# Side-chain replacements at the interface of a nanobody and a DnaJ-family protein

An arginine projected from a strand of the target, placing a positive charge beside a patch of hydrophobic side chains. The target was a chaperone DnaJ C-terminal domain-containing protein from Strongyloidea, possibly a single domain of it, and the binder was a 118-residue nanobody. All structures and effects described here came from prediction and may not reflect real binding.

Target sequence: MFQDKPHKVFKREACDIRYIHRISLRDALCGCTVEVPTLVGPSTTLRLDSVKPNTVRRITGKGLPNPKAPGHYGDLIVQFEVEFPSKPITDPLQRDQLMRILPPLSHA

Starting nanobody: QVQLQESGGGLVQPGGSLRLSCIASGRTDSIFTMGWFRQVPGKERTFVSGIFWDDGSTYYVNSVKGRFTISRDRAKNTVYLQMNSLKPEDTAVYYCAALSTRTVKWYWGQGTQVTVSS

In silico complex, binder last:
């Protein structure tokens, strides 16, 4: 059984705009530069050294104009969704390399 | 992909009015917001006004609030910008723009010239 649910890439939160950005696991672990759209100006870029699940980046002043405070804007809130590979990694050499790089479960 | 066609620009005296129109075609079911930007030669394109496609709520840069009104006709996939009390500093090329939820890109029209001079 499967069910697709609506997924909103943009959400309005008063004068803030929440933008959900999909990022590959490779880029989340290794870092990247991402281009992010804004509603009130040109796209902007974010440099990411690493991304965890639930990472949120706030870009000040790139949301909507605030009607209660003329000249002021809300923020653009970038929320990341990490995409895992669609195909399993089955090669024993690649698996060994990953096991050497990635830490085991933390016992905190 | 969204294609945009502007019309309605022209020459007007200070204090005058113009109405810009923009027709969207293509994948218009993916539009999050549509709106208007403007550009003076040698400067960056700047935001003027927008309208959210789902509920029709509007937002404006402070310098045009009260003088410009954005509206839409959803059935015709058309956005309008009624520009009243025009000033020489409103002179610019006006670009219609649409932000797609599917491609997460702004799509742009070709621009229409608005000139406010005596």
């Amino acid at each position: 059984m499967f069910q697709d649910k609506p997924h909103k890439v943009f959400k309005r939160e008063a004068c803030d705009i929440r933008y959900i950005h999909r990022i590959s696991l490779r880029d989340a672990l290794c870092g990247c530069t991402v281009e992010v759209p804004t509603l009130v100006g040109p796209s902007t870029t974010l440099r990411l050294d690493s991304v965890k699940p639930n990472t949120v980046r706030r870009i000040t002043g790139k949301g909507l104009p605030n009607p209660k405070a003329p000249g002021h804007y809300g923020d653009l809130i970038v929320q990341f969704e990490v995409e895992f590979p669609s195909k399993p990694i089955t090669d024993p050499l690649q698996r060994d390399q990953l096991m050497r790089i990635l830490p085991p479960l933390s016992h905190a | 992909q969204v294609q945009l066609q502007e019309s309605g620009g022209g020459l007007v005296q200070p204090g005058g009015s113009l109405r810009l129109s923009c027709i969207a075609s293509g994948r218009t079911d993916s539009i999050f917001t549509m709106g208007w930007f403007r550009q003076v030669p040698g400067k960056e394109r700047t935001f003027v006004s927008g309208i959210f496609w789902d509920d029709g709520s509007t937002y404006y840069v402070n310098s045009v609030k009260g003088r410009f009104t954005i509206s839409r006709d959803r059935a015709k996939n058309t956005v309008y910008l009624q520009m009243n009390s025009l000033k020489p500093e409103d002179t610019a090329v006006y670009y219609c723009a649409a932000l797609s939820t599917r491609t997460v890109k702004w799509y742009w029209g070709q621009g229409t010239q608005v000139t406010v001079s005596s």

Numbering is sequential along each chain and follows no antibody scheme. Initially, that arginine, target R12, formed salt bridges with binder D54 and D55 and a hydrogen bond with binder S57. Hydrophobic binder residues covered target F10, L39, V40 and L64. Each round made replacements in the current lead, at first the starting nanobody.

## CDR1 and the aromatic contacts

Round 1 made F32Y in CDR1, where phenylalanine lay against target F10 and L39. The predicted outcome for binding was a gain, and the variant became the current lead. Tyrosine kept F10 but no longer touched L39, so the contacts did not explain the improvement.

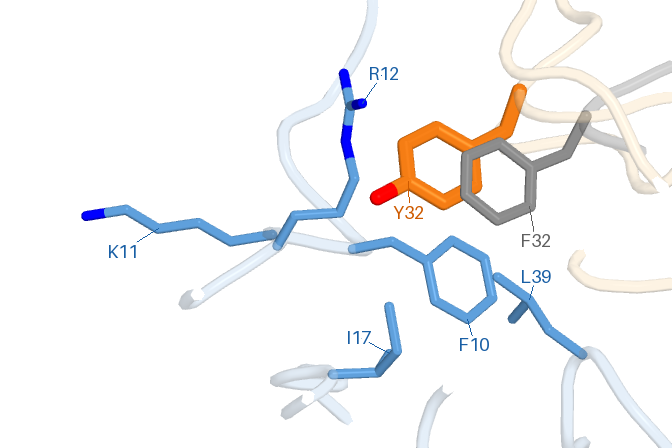
F32Y near target F10, R12 and L39, with the old side chain gray, the new one orange and target residues blue. In every panel, a dashed line is a polar contact in that particular model; the text goes by what most predictions agree on, which may be fewer bonds.

Round 2 combined F52Y and Y59W in CDR2 with W106S in CDR3. F52 had contacted target R12, L39 and L64, and Y59 target V40, L64 and P65. W106 had touched target L39 and hydrogen-bonded to the T38 backbone. The variant was predicted to rank far below the current lead. It could not be placed reliably on the target, and no single replacement could be blamed.

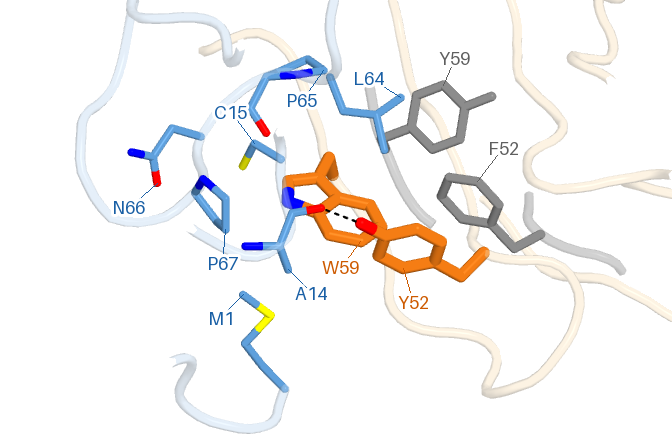
Y59W and F52Y with target residues including L64, P65 and P67.

## CDR3 and its CDR2 neighbours

Round 3 introduced T101N in CDR3, where threonine only grazed target V9 and F10. Predicted binding stayed about where it was, and the replacement was not kept. Asparagine touched target K8 and F10 and hydrogen-bonded to the V9 and F10 backbone, while binder Y32 gained a bond to the target R12 backbone. The new bonds may merely have offset the cost of displacing water.

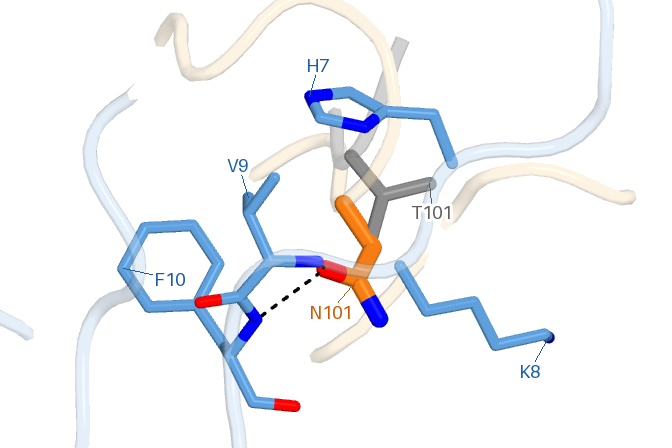
T101N beside target H7, K8, V9 and F10.

Round 4 paired F52I with W106V, exchanging the rings that met target R12, L39 and L64, and T38 and L39, respectively. The expected result was a large loss, with no dependable binding geometry. Shorter, branched side chains may have covered L39 poorly, although their effects were not separated.

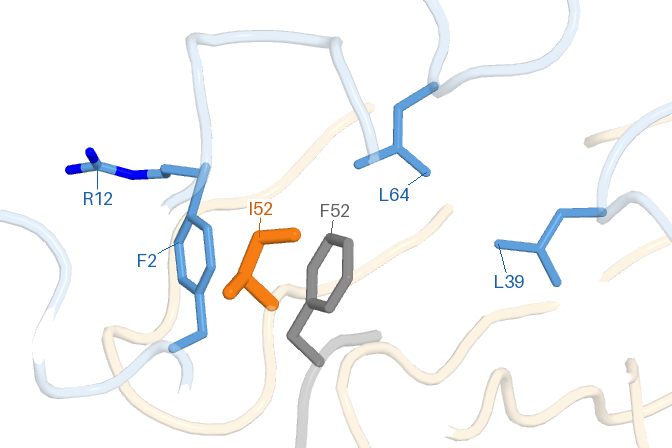
F52I with target F2, R12, L39 and L64.

Round 5 tested L99R at a CDR3 leucine resting against target F10 and L39. The variant was predicted to fall far below the current lead, and its placement was uncertain. A long, charged side chain probably suited this hydrophobic spot badly.

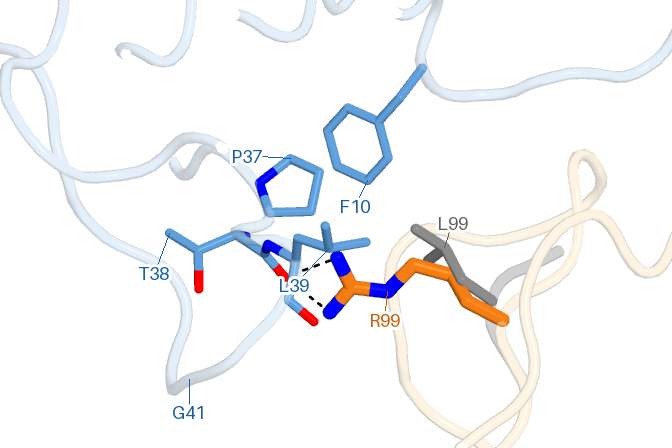
L99R near target F10, P37, T38 and L39.

Round 6 made R102Y at a CDR3 arginine without a persistent target contact. Modelled binding was essentially unchanged, and the current lead stood. Tyrosine reached target D4, K5 and P6, but this peripheral loop apparently offered little on its own.

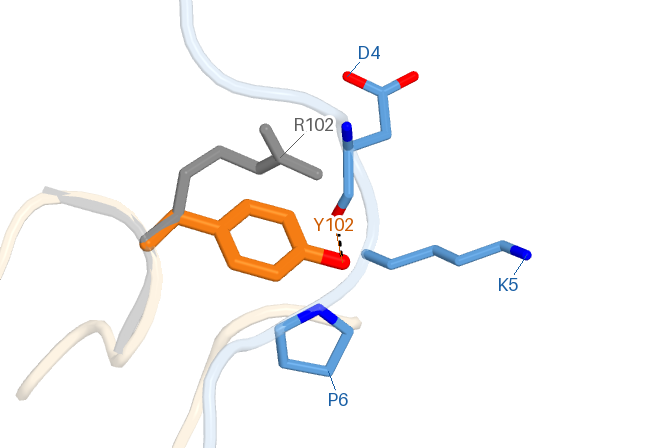
R102Y beside target D4, K5 and P6.

Round 7 combined V104A and W106N. Valine had touched target V9, F10, Y19 and P37, while tryptophan met L39 and the T38 backbone. The predicted outcome was a gain, and both replacements entered the current lead. Alanine retained only target Y19, asparagine kept the T38 hydrogen bond, and binder framework F37 now reached target V40. Smaller side chains may have let the binder settle differently, but neither earned individual credit.

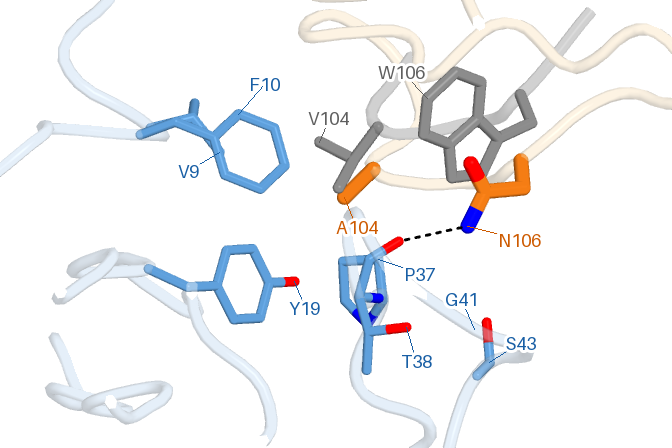
V104A and W106N with target residues including F10, Y19, P37 and T38.

Round 8 joined T101L, at a threonine now touching target H7, with N106D, at the asparagine bonded to the target T38 backbone. The variant was expected to rank far below the current lead, and no reliable complex emerged. Aspartate cannot ordinarily donate a side-chain hydrogen bond to a backbone carbonyl, a possible cause, though leucine may also have contributed.

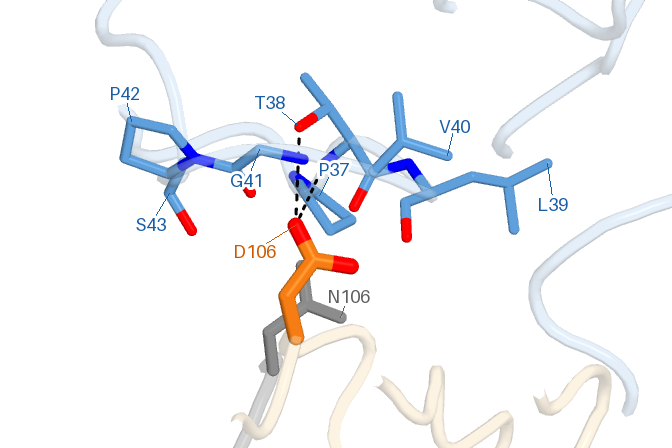
N106D near target P37, T38, L39 and V40.

Round 9 applied T101N alone to the same threonine beside target H7. Predicted binding barely moved, and the replacement was set aside. Asparagine touched target K8 and F10 and bonded to the V9 and F10 backbone, including a main-chain pairing with V9. Binder A104 reached target F10, but binder D54 lost its salt bridge to target R12, perhaps cancelling any benefit.

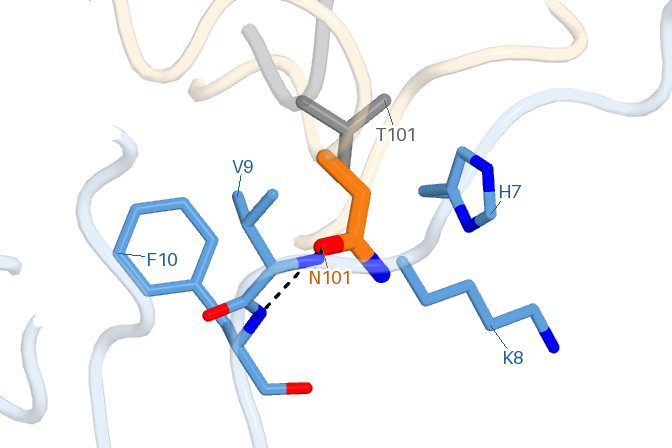
T101N with target H7, K8, V9 and F10.

## The surface around target R12 and L64

Round 10 combined Y32W, D55N and N106F, at residues that respectively touched target F10, paired with the R12 charge and bonded to the T38 backbone. The computed outcome was a large loss, without a trustworthy pose. Added bulk, a lost charge or a lost hydrogen-bond donor could each have been responsible.

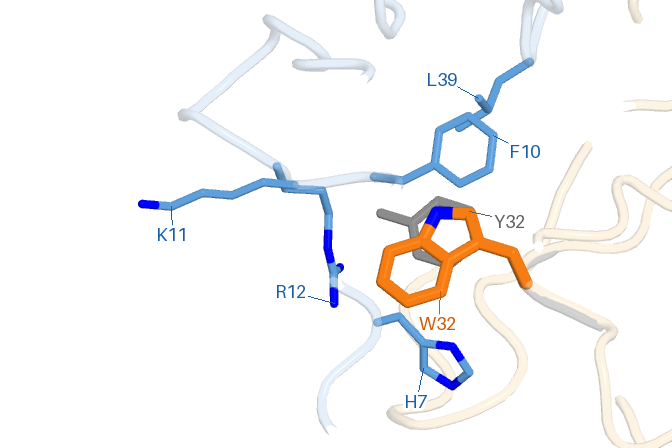
Y32W near target F10, R12 and L39, with the variant laid onto the earlier design's pose.

Round 11 made Y59L, where the CDR2 tyrosine lay across target L64 and P65. The variant was predicted to rank far below the current lead. Leucine only brushed those residues, suggesting that hydrophobicity could not substitute for the ring's reach and flat face.

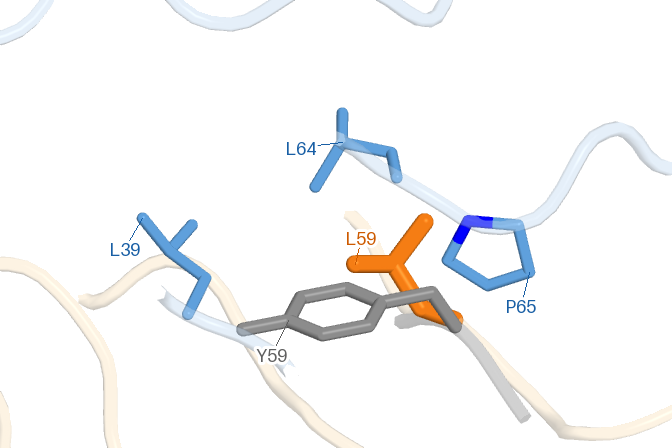
Y59L with target L39, L64 and P65.

Round 12 tried Y59W at the same contact with target L64 and P65. Predicted binding shifted unfavorably, though less than with leucine. Tryptophan kept both contacts and added target L39, but binder D54 lost its salt bridge to target R12. The larger ring may have displaced CDR2.

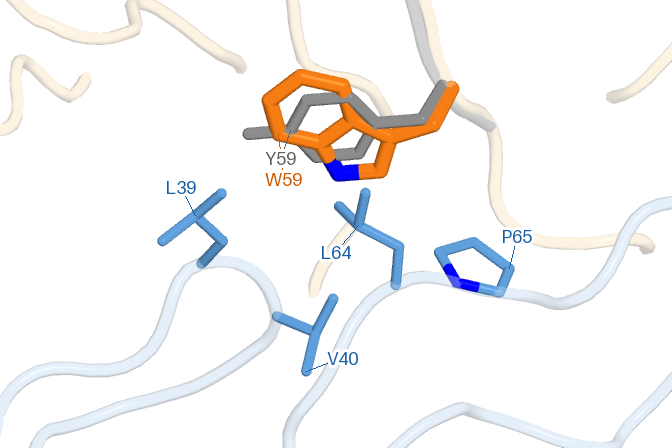
Y59W with target L39, V40, L64 and P65.

## The target loop from P6 to V9

Round 13 combined T101N, R102Y and N106W. Threonine had touched target H7, arginine had no lasting partner, and asparagine bonded to the target T38 backbone. The predicted outcome was a gain, and all three entered the current lead.

N101 again bonded to the target V9 and F10 backbone, Y102 lay along target P6, H7 and K8, and the restored W106 covered target L39 while keeping the T38 bond. Binder Y32 bonded to the target R12 backbone, binder A104 reached target F10, and binder Y59 touched target V40 as binder F37 left it. T101N and R102Y had each been neutral alone, so the benefit may have come from tryptophan or from the combination.

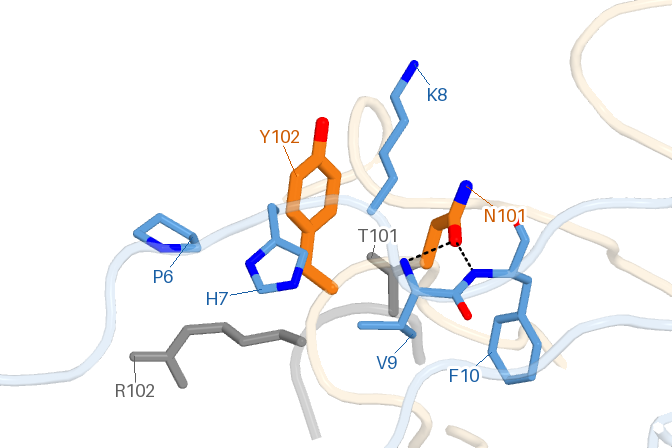
T101N and R102Y along target P6, H7, K8, V9 and F10.

Round 14 paired Y32F with N101D. Tyrosine had met target F10 and the R12 backbone, and asparagine target K8, V9 and F10. The variant was expected to rank alongside the current lead and was not adopted. Aspartate preserved the contacts of asparagine. Phenylalanine lost the hydrogen bond but touched target F10, R12, I17 and L39, possibly an even exchange, while binder Y59 left target V40.

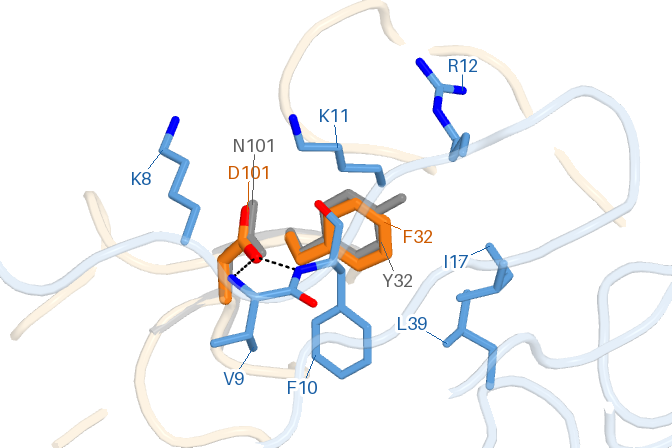
N101D and Y32F with target residues including V9, F10, R12, I17 and L39.

## CDR2 and the surroundings of target L39

Round 15 combined D54G, Y59M and Y102T. D54 had only skimmed target R12, Y59 had covered target V40, L64 and P65, and Y102 target P6 to K8. Predicted binding shifted very unfavorably. Glycine made no stable contact, methionine lost L64, threonine kept only P6, and binder T33 left target L39. Reduced coverage was a plausible cause, but could not be assigned to one replacement.

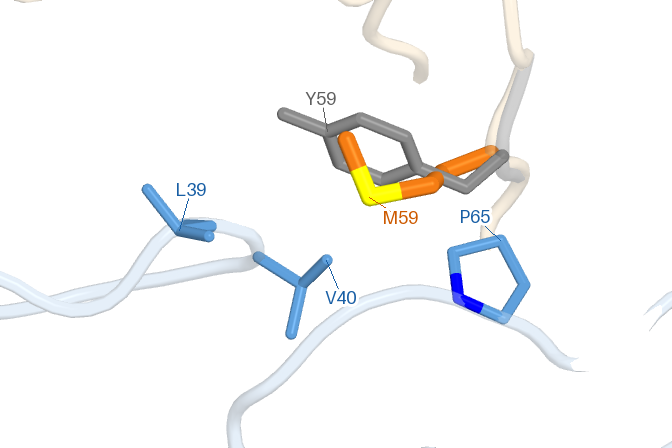
Y59M with target L39, V40 and P65, with the old binder laid onto the new pose.

Round 16 made F52S at the ring spanning target R12, L39 and L64. The computed outcome was a large loss. Serine scarcely reached R12, and binder Y59 lost target V40. The small polar group probably left a hydrophobic space unfilled.

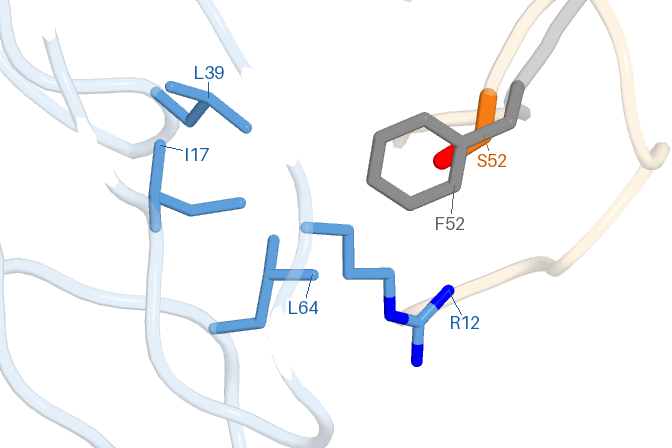
F52S with target R12, I17, L39 and L64.

Round 17 tested T33I at a CDR1 threonine touching target L39. The variant was predicted to rank below the current lead. Isoleucine kept that contact and binder Y59 gained a bond to the target L39 backbone, but binder F52 lost L39 and binder Y32 lost its bond to target R12. The extra bulk may have crowded these neighbours.

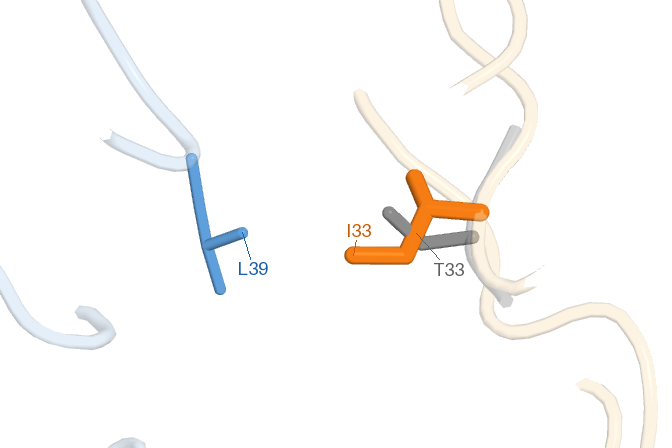
T33I beside target L39.

Round 18 made F52W, again at the ring contacting target R12, L39 and L64. Predicted binding fell sharply. Tryptophan kept these partners and added target I17, so lost contacts were not the explanation. Together with serine, it suggested a space closely matched to phenylalanine.

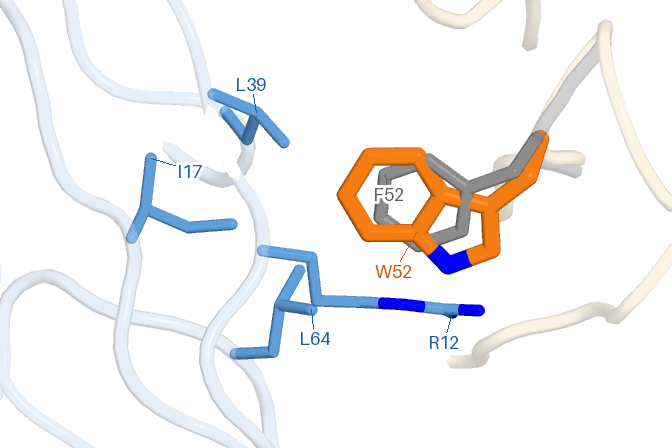
F52W with target R12, I17, L39 and L64.

## The interface as a whole

The best design was that of round 13, which differed from the start by F32Y, T101N, R102Y and V104A. Its interface was modelled with confidence, and it was predicted to bind far better than the starting nanobody.

Final nanobody: QVQLQESGGGLVQPGGSLRLSCIASGRTDSIYTMGWFRQVPGKERTFVSGIFWDDGSTYYVNSVKGRFTISRDRAKNTVYLQMNSLKPEDTAVYYCAALSNYTAKWYWGQGTQVTVSS

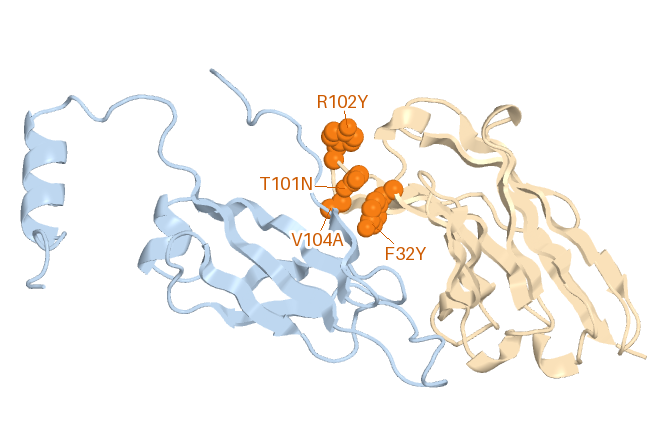
The final complex, with the target pale blue, the binder pale orange and side chains differing from the start as orange spheres.

The predictions favored close-fitting hydrophobic cover of target F10, L39, L64 and P65, supplied by binder F52, Y59 and L99, with a small T33 and an aromatic residue at 32. Target R12 was met by the negative charge of binder D55 and the hydroxyl of binder S57, although neither was tested alone. Both tryptophan and asparagine at binder position 106 bonded to the target T38 backbone. Along target P6 to F10, the favored combination had asparagine at binder position 101, where aspartate also appeared tolerated, tyrosine at 102 and alanine at 104.

The predictions disfavored a positive charge at binder position 99, added bulk at 33, and either shrinking or enlarging the rings at 52 and 59. Additional contacts alone did not reliably improve predicted binding.